User: An arginine juts from a loop beside a largely hydrophobic patch on the target, an anti-sigma factor antagonist from a Gammaproteobacteria bacterium. An 84-residue helical minibinder is modelled against this site.

Target: MNVSTEVNNTITVARLDGRLDAAAVRNYRDELKKTTEGLDKWMILNMENVDFIDSSGLGLIVSLVRNARENNADVAISNLSAQAQTLFELTRMTRIFSIYADENSALESLS

Starting binder: QSFYEEMKEDLEEIFDNLTDPELHYKAAIEAFRLLDKYSRALASGDEKALKKIEKEWKKFAKKMKKEVKEAQEEEEEEEEEENN

Folding the sequences together gives this model.
Amino acid sequence: MNVSTEVNNTITVARLDGRLDAAAVRNYRDELKKTTEGLDKWMILNMENVDFIDSSGLGLIVSLVRNARENNADVAISNLSAQAQTLFELTRMTRIFSIYADENSALESLS
Amino acid sequence: QSFYEEMKEDLEEIFDNLTDPELHYKAAIEAFRLLDKYSRALASGDEKALKKIEKEWKKFAKKMKKEVKEAQEEEEEEEEEENN
Repeated sequence: MNVSTEVNNTITVARLDGRLDAAAVRNYRDELKKTTEGLDKWMILNMENVDFIDSSGLGLIVSLVRNARENNADVAISNLSAQAQTLFELTRMTRIFSIYADENSALESLS
Repeated sequence: QSFYEEMKEDLEEIFDNLTDPELHYKAAIEAFRLLDKYSRALASGDEKALKKIEKEWKKFAKKMKKEVKEAQEEEEEEEEEENN
């Protein structure tokens, strides 16, 4: 998995590419947590190029949201696959997380 | 009623009544894990794996419904003490 990060009008955009699994958690957890500690207010996790997510990957997302909120910031998610969207809805994660169909919609809403 | 529909009913009962964010995160991660395992076993037609996952699910659902009920009872007791 690869991660690219940029700042767009005080919003940090992290674009994930590949599998969000246990290996991705081991490789990127510390970097992404550190990013959440430096946020102005929002990070967007763009999932457009994430072709697989398991419970380890979900655990990472939860930990990033918790860490951001402890630092008076937050994490939004964009571009969930249909499968991931269904699982988020069934577990009511849509009630806890800010979820957007795409990155532009997230940027417009959060600006 | 398929077991998948039973899983969906359990998810509604659990997650529609969870108010503690930490319990919600923990339950959601475990539910996601079991749903993923179930979906894979179903696609492969592995009947033995399906039966094992159904047992795991029932244990998870029972535990979560108990924790949800206990959390609701604690909230009700606190409200009564504040009002009395």

How should I read the comparisons?

Expert: Structures and outcomes alike are model predictions, so experiments could tell a different story. Each design is compared with the working design, the best so far, and swaps always refer to binder residues.

User: How does binding shift, if at all, with glutamine in place of Leu35?

Expert: It is predicted to shift downward. Leu35, in helix 2, rests against the target's Leu87, which glutamine only grazes. A polar amide is probably a poor partner for that leucine.

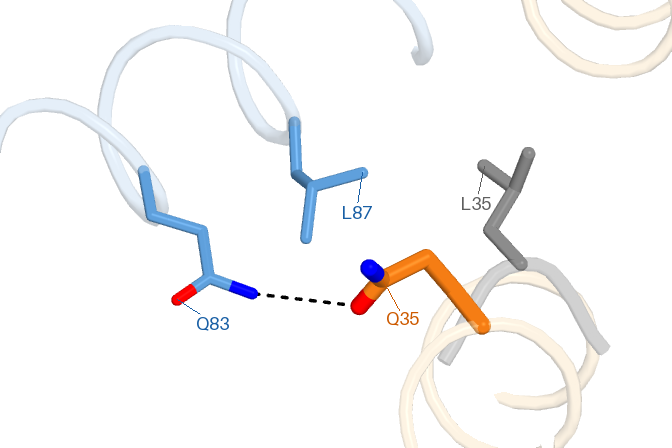
Glutamine in place of Leu35 near Gln83 and Leu87, with the old side chain gray, the new one orange and target residues blue. The close-ups each come from a single predicted structure, whose polar contacts are dashed; the discussion ignores those that don't recur across predictions.

User: Is the binder less effective with arginine in place of Tyr4, methionine in place of Lys8, asparagine in place of Phe15 and leucine in place of Phe32?

Expert: Yes, far less, by prediction, and no reliable bound arrangement emerges. In helix 1, Tyr4 skims the target's Leu90, Lys8 leans on it, and Phe15 covers Thr91 and Arg92. In helix 2, Phe32 spans the target's Ile53, Asp54, Ser55, Leu58 and Leu87. Losing aromatic surface may matter, but no swap can be singled out.

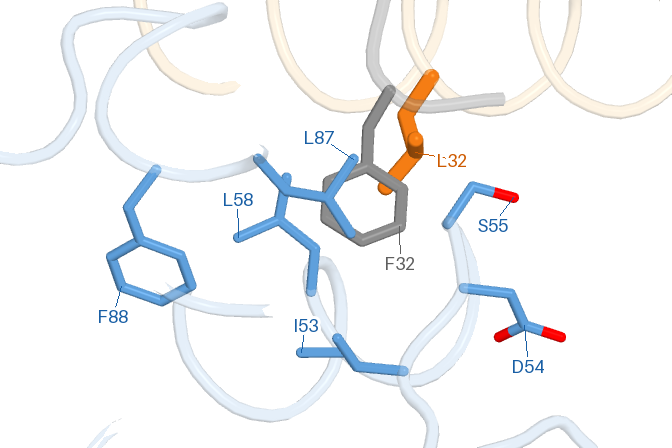
Leucine in place of Phe32, near the target's Ile53, Ser55, Leu58 and Leu87.

User: What happens to the bound state with tyrosine in place of each of Glu12, Phe15 and Glu22, and serine in place of Asp36?

Expert: It is predicted to be greatly destabilised, and its geometry is uncertain. Glu12 only brushes the target's Arg92 and Asp36 has no lasting contact, but Glu22, in helix 2, forms a salt bridge with the target's Arg66 that tyrosine cannot keep. That loss or the altered Phe15 could contribute.

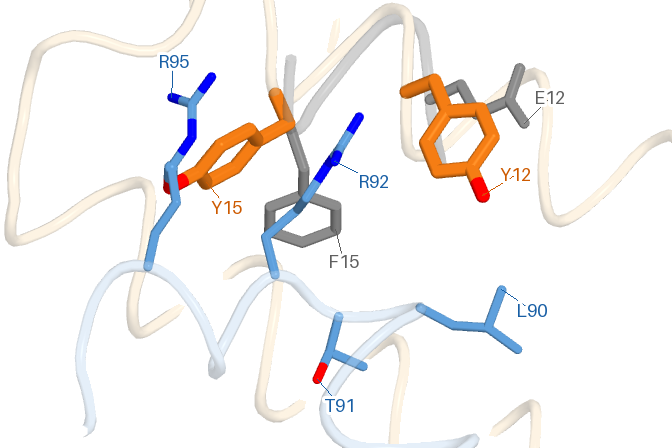
Tyrosines in place of Phe15 and Glu12, near the target's Thr91, Arg92 and Arg95.

User: Would I get a better binder by ordering asparagine in place of Lys8, tyrosine in place of Phe15, alanine in place of Asp36 and glutamine in place of Arg40?

Expert: No, a much worse one is predicted. Asn8 leaves the target's Leu90 to hydrogen-bond with Arg92, and Tyr15 adds a bond to the target's Thr91 backbone. Positions 36 and 40 stay uninvolved. Meanwhile, the binder's Leu11 loses Leu90, Asp16 its salt bridge to Arg92, and His24 its bond to Thr91. The new bonds apparently cannot compensate.

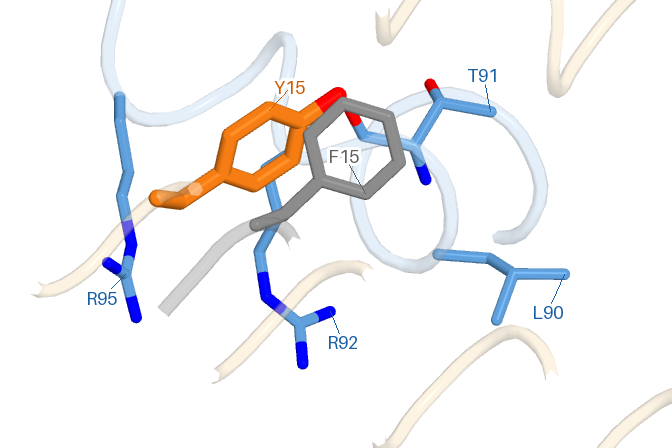
Tyrosine in place of Phe15, near the target's Leu90, Thr91 and Arg92.

User: Is glutamate in place of Tyr25 a neutral change?

Expert: Yes, it is predicted to be about neutral. Tyr25, in helix 2, lies against the target's Val62, Arg66 and Ile96. Glutamate keeps Val62 and pairs with Arg66, but the binder's Glu22 loses that same salt bridge, so the gain looks like a trade.

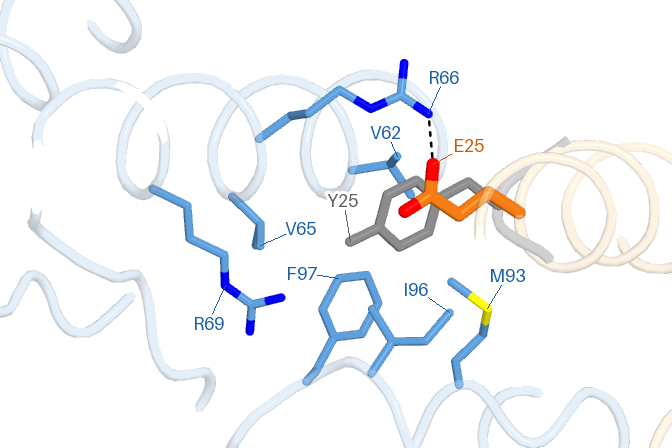
Glutamate in place of Tyr25, near the target's Val62, Arg66 and Ile96.

User: Which way does binding move with alanine in place of Glu12?

Expert: Upward, in the prediction, and this becomes the working design. Both residues only brush the target's Arg92, so contacts do not explain the gain. Alanine's preference for helices may steady helix 1.

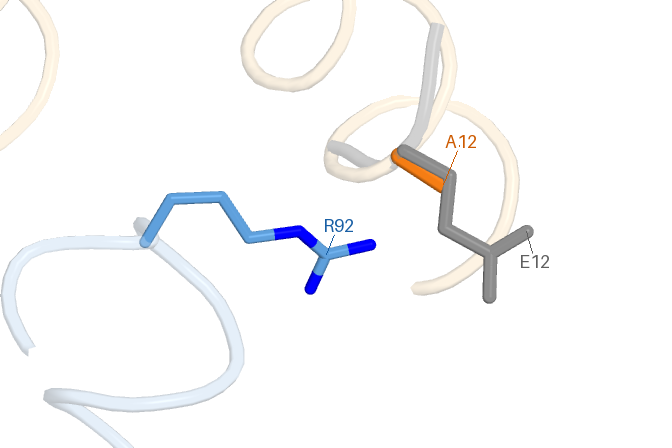
Alanine in place of Glu12, near the target's Arg92.

User: Do phenylalanine in place of Lys8, threonine in place of Ala31 and tyrosine in place of Phe32 make the binder less effective?

Expert: Yes, it is predicted to be much less effective. Phe8 keeps the target's Leu90, and Thr31, in helix 2, presses on the target's Thr91 where alanine hardly reached. Tyr32 trades the target's Ile53 and Asp54 for Phe88, and the binder's Leu35 loses Leu87. The combined bulk may disturb the fit.

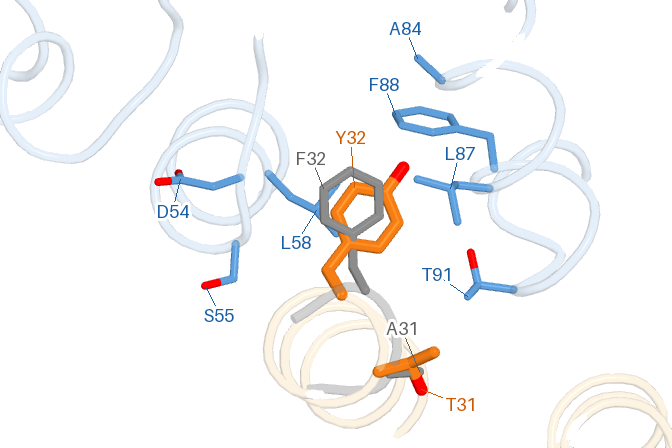
Tyrosine in place of Phe32 and threonine in place of Ala31, near the target's Leu58, Leu87, Phe88 and Thr91.

User: How is the bound state affected by glycine in place of Ala12, leucine in place of Glu22 and methionine in place of Phe32?

Expert: It is destabilised in the model. Leu22 gives up the salt bridge to the target's Arg66, and Met32 keeps most of phenylalanine's partners but not Ser55. Gly12 changes no contact, though it could loosen helix 1. Any of these may contribute.

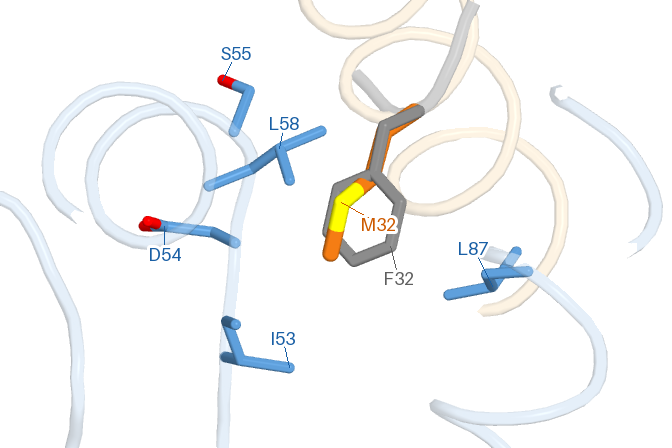
Methionine in place of Phe32, near the target's Ile53, Ser55, Leu58 and Leu87.

User: Would ordering methionine in place of Tyr25, aspartate in place of Lys26, lysine in place of Arg40 and proline in place of Glu81 give me a better binder?

Expert: Yes, a better one is predicted, and all four swaps enter the working design. Met25 keeps the target's Val62 and Ile96 while releasing Arg66 and Met93. The other positions, 26 and 40 in helix 2 and 81 in a loop, make no stable contact. The binder's Phe15 and Asp16 gain backbone hydrogen bonds to the target's Arg95. Flexible methionine may let the binder settle better, but its share is not isolated.

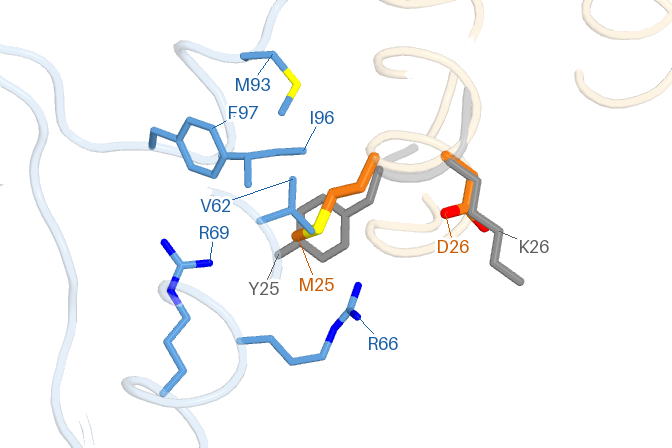
Methionine in place of Tyr25 and aspartate in place of Lys26, near the target's Val62, Arg66 and Ile96.

User: Is lysine in place of Leu11 neutral for binding?

Expert: No, it is predicted to be highly detrimental. Leu11, in helix 1, nestles against the target's Leu90. Lysine scarcely reaches it, and the binder's Lys8 loses it too. That hydrophobic contact seems to anchor the helix.

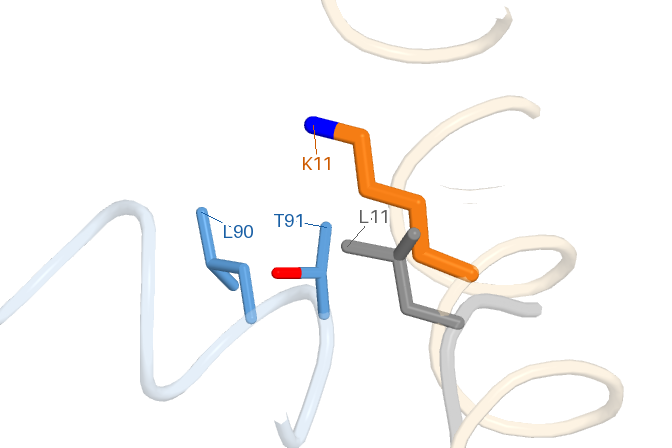
Lysine in place of Leu11, near the target's Leu90 and Thr91.

User: How does binding shift with aspartate in place of Leu11?

Expert: Sharply downward, by prediction. Aspartate also hardly meets the target's Leu90. Since both charges fare badly, the likely problem is the loss of a nonpolar partner for that leucine.

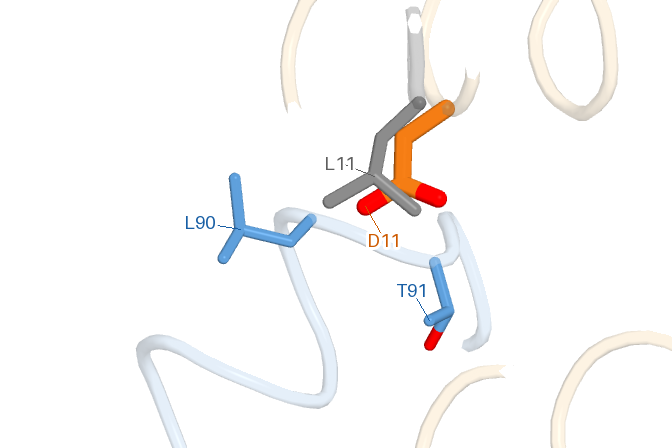
Aspartate in place of Leu11, near the target's Leu90 and Thr91.

User: Is the binder less effective with methionine in place of Leu11, asparagine in place of Pro21, glutamine in place of His24 and serine in place of Ile29?

Expert: No, it is predicted to be about equally effective. Met11 preserves the contact with the target's Leu90. In helix 2, Asn21 comes closer to the target's Ile96, and Gln24 keeps histidine's bond to the Thr91 backbone while adding one to Arg92. Ser29 loses the target's Leu58 and Gly59, and the backbone bonds to Arg95 disappear. Gains and losses may cancel.

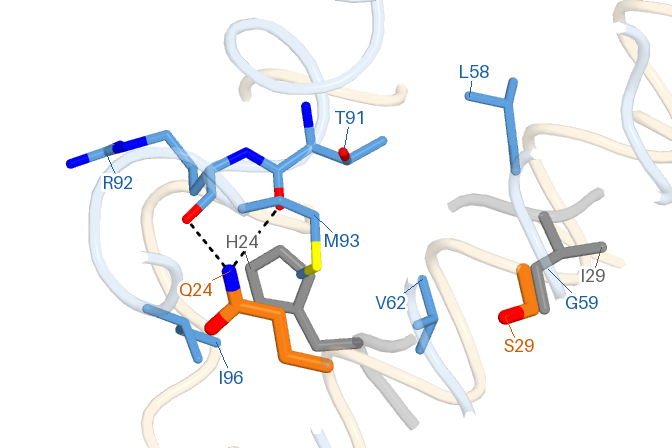
Glutamine in place of His24 and serine in place of Ile29, near the target's Leu58, Gly59, Thr91 and Arg92.

User: What does tyrosine in place of Phe32 do to the bound state on its own?

Expert: Its predicted stability is essentially unaltered. Tyrosine keeps the ring's contacts and hydrogen-bonds to the target's Gln83 and Ile53 backbone, perhaps just repaying the cost of taking its hydroxyl out of water. The earlier decline with Tyr32 therefore probably involved its companion swaps.

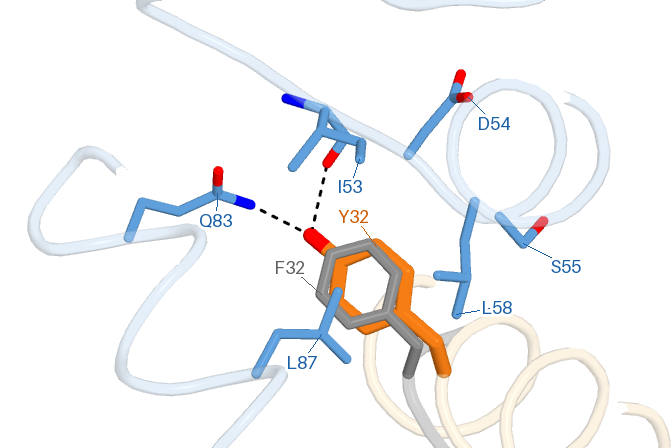
Tyrosine in place of Phe32, near the target's Ile53, Leu58, Gln83 and Leu87.

User: Would ordering serine in place of Leu11, asparagine in place of His24 and tyrosine in place of Ile29 improve on what I have?

Expert: No, the prediction is a far worse binder. Ser11 only skims the target's Leu90, and Asn24 loses histidine's hold on Thr91, Arg92 and Ile96. Tyr29 hydrogen-bonds to the target's Ser55 but leaves Gly59. The result fits the sensitivity of position 11, though the other swaps may add to it.

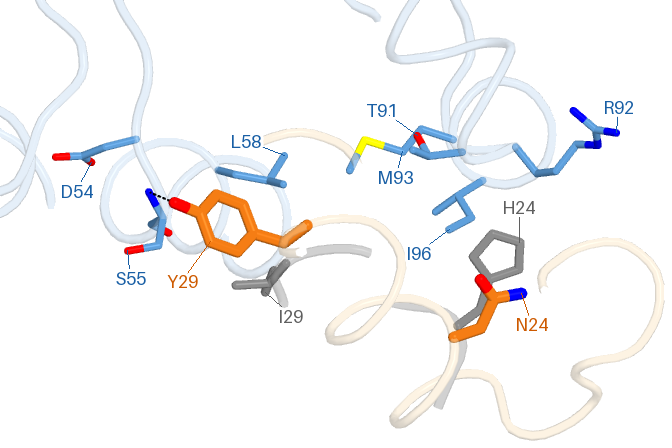
Tyrosine in place of Ile29 and asparagine in place of His24, near the target's Ser55, Leu58, Thr91 and Arg92.

User: Is it neutral to put valine in place of Phe32, glycine in place of Asp36 and threonine in place of Glu80?

Expert: No, it is predicted to be beneficial, and the working design takes all three. Valine still meets the target's Asp54, Ser55, Leu58 and Leu87, so a ring seems unnecessary. Position 36 and the binder's loop position 80 have no lasting contact before or after, which leaves the gain unexplained.

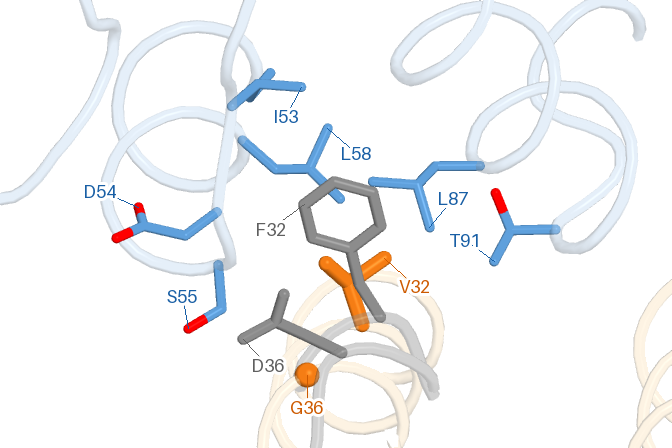
Valine in place of Phe32 and glycine in place of Asp36, near the target's Asp54, Ser55, Leu58 and Leu87.

User: Does binding shift with tyrosine in place of Phe15, isoleucine in place of Pro21 and tryptophan in place of Glu22?

Expert: It is predicted to fall steeply. Tyr15 keeps phenylalanine's contacts, and Ile21 reaches the target's Ile96. Trp22 lies across the target's Val65, Arg66 and Arg69 but forfeits the salt bridge and backbone bond to Arg66. Lost charge pairing is a plausible cause, although Tyr15 also recurs in poor designs.

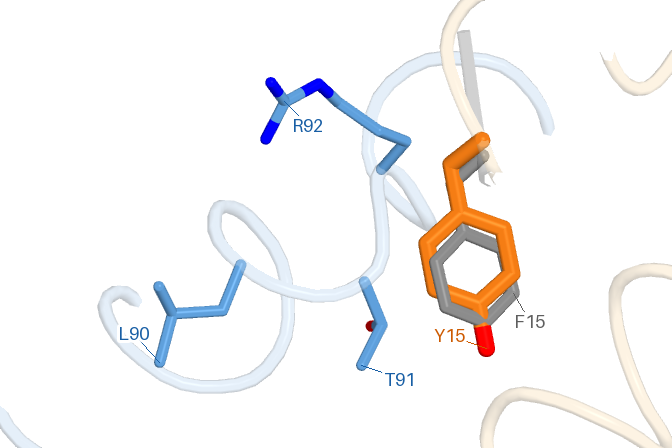
Tyrosine in place of Phe15, near the target's Leu90, Thr91 and Arg92.

User: Does asparagine in place of Tyr4 make the binder less effective?

Expert: No, it is about as effective in the model. Tyr4's faint contact with the target's Leu90 goes, as does that of Lys8, suggesting that both are peripheral.

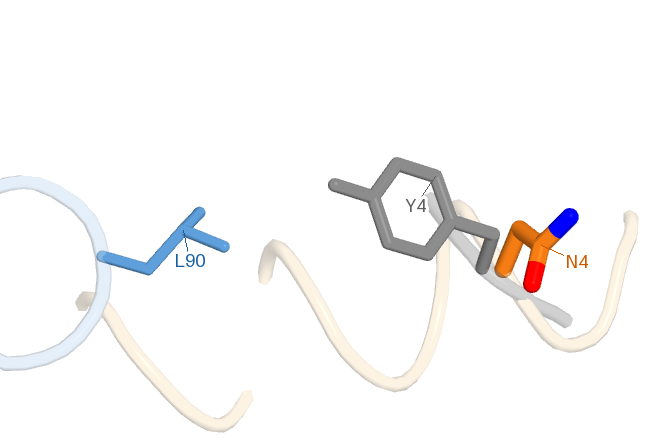
Asparagine in place of Tyr4, near the target's Leu90.

User: How would you characterise the bound state with threonine in place of Arg33?

Expert: Its predicted stability is roughly unchanged. Arg33, in helix 2, leans on the target's Ser55, while threonine hydrogen-bonds to it. The binder's Val32 loses Asp54 and Leu87, and Met25 trades Ile96 for Arg66, possibly offsetting the new bond.

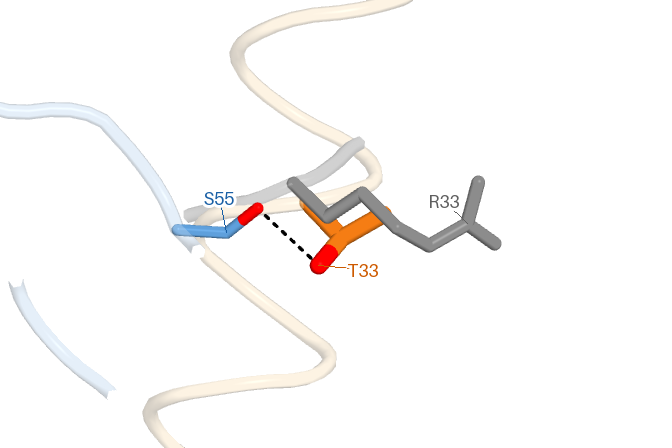
Threonine in place of Arg33, near the target's Ser55.

User: Which design is best overall?

Expert: The one carrying Ala12, Met25, Asp26, Val32, Gly36, Lys40, Thr80 and Pro81. It is predicted to bind far better than the start, with a confidently modelled interface in which Asp26 also pairs with the target's Arg66.

Final binder: QSFYEEMKEDLAEIFDNLTDPELHMDAAIEAVRLLGKYSKALASGDEKALKKIEKEWKKFAKKMKKEVKEAQEEEEEEETPENN

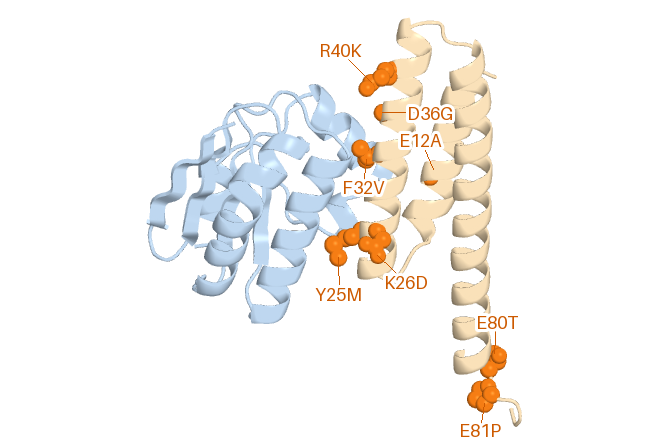
The final complex, with the target pale blue, the binder pale orange and side chains that differ from the start as orange spheres.

User: What does this target want from a binder?

Expert: The predictions most clearly favor nonpolar partners for the target's Leu90 and Leu87: leucine, or perhaps methionine, at binder position 11, and leucine at 35. Charge at 11 and glutamine at 35 are best avoided.

Along helix 2, the best design sets Met25 against the target's Val62, Ile96 and Phe97, Ala28 against Thr91 and Met93, Ile29 against Leu58, Gly59 and Val62, and Val32 against Leu58 and Leu87. Position 32 also accepts an aromatic ring.

Around that core, the predictions favor acidic partners for the target's arginines, Asp16 for Arg92 and Glu22 for Arg66, along with Phe15 over Thr91 and Arg92, and histidine or possibly glutamine at 24 to bond with the Thr91 backbone. Every design replacing Phe15 or Glu22 fares worse, though always alongside other swaps. Alanine is favored over glutamate at 12, while positions 4 and 33 tolerate change. Avoid giving up established nonpolar contacts or salt bridges merely to add hydrogen bonds.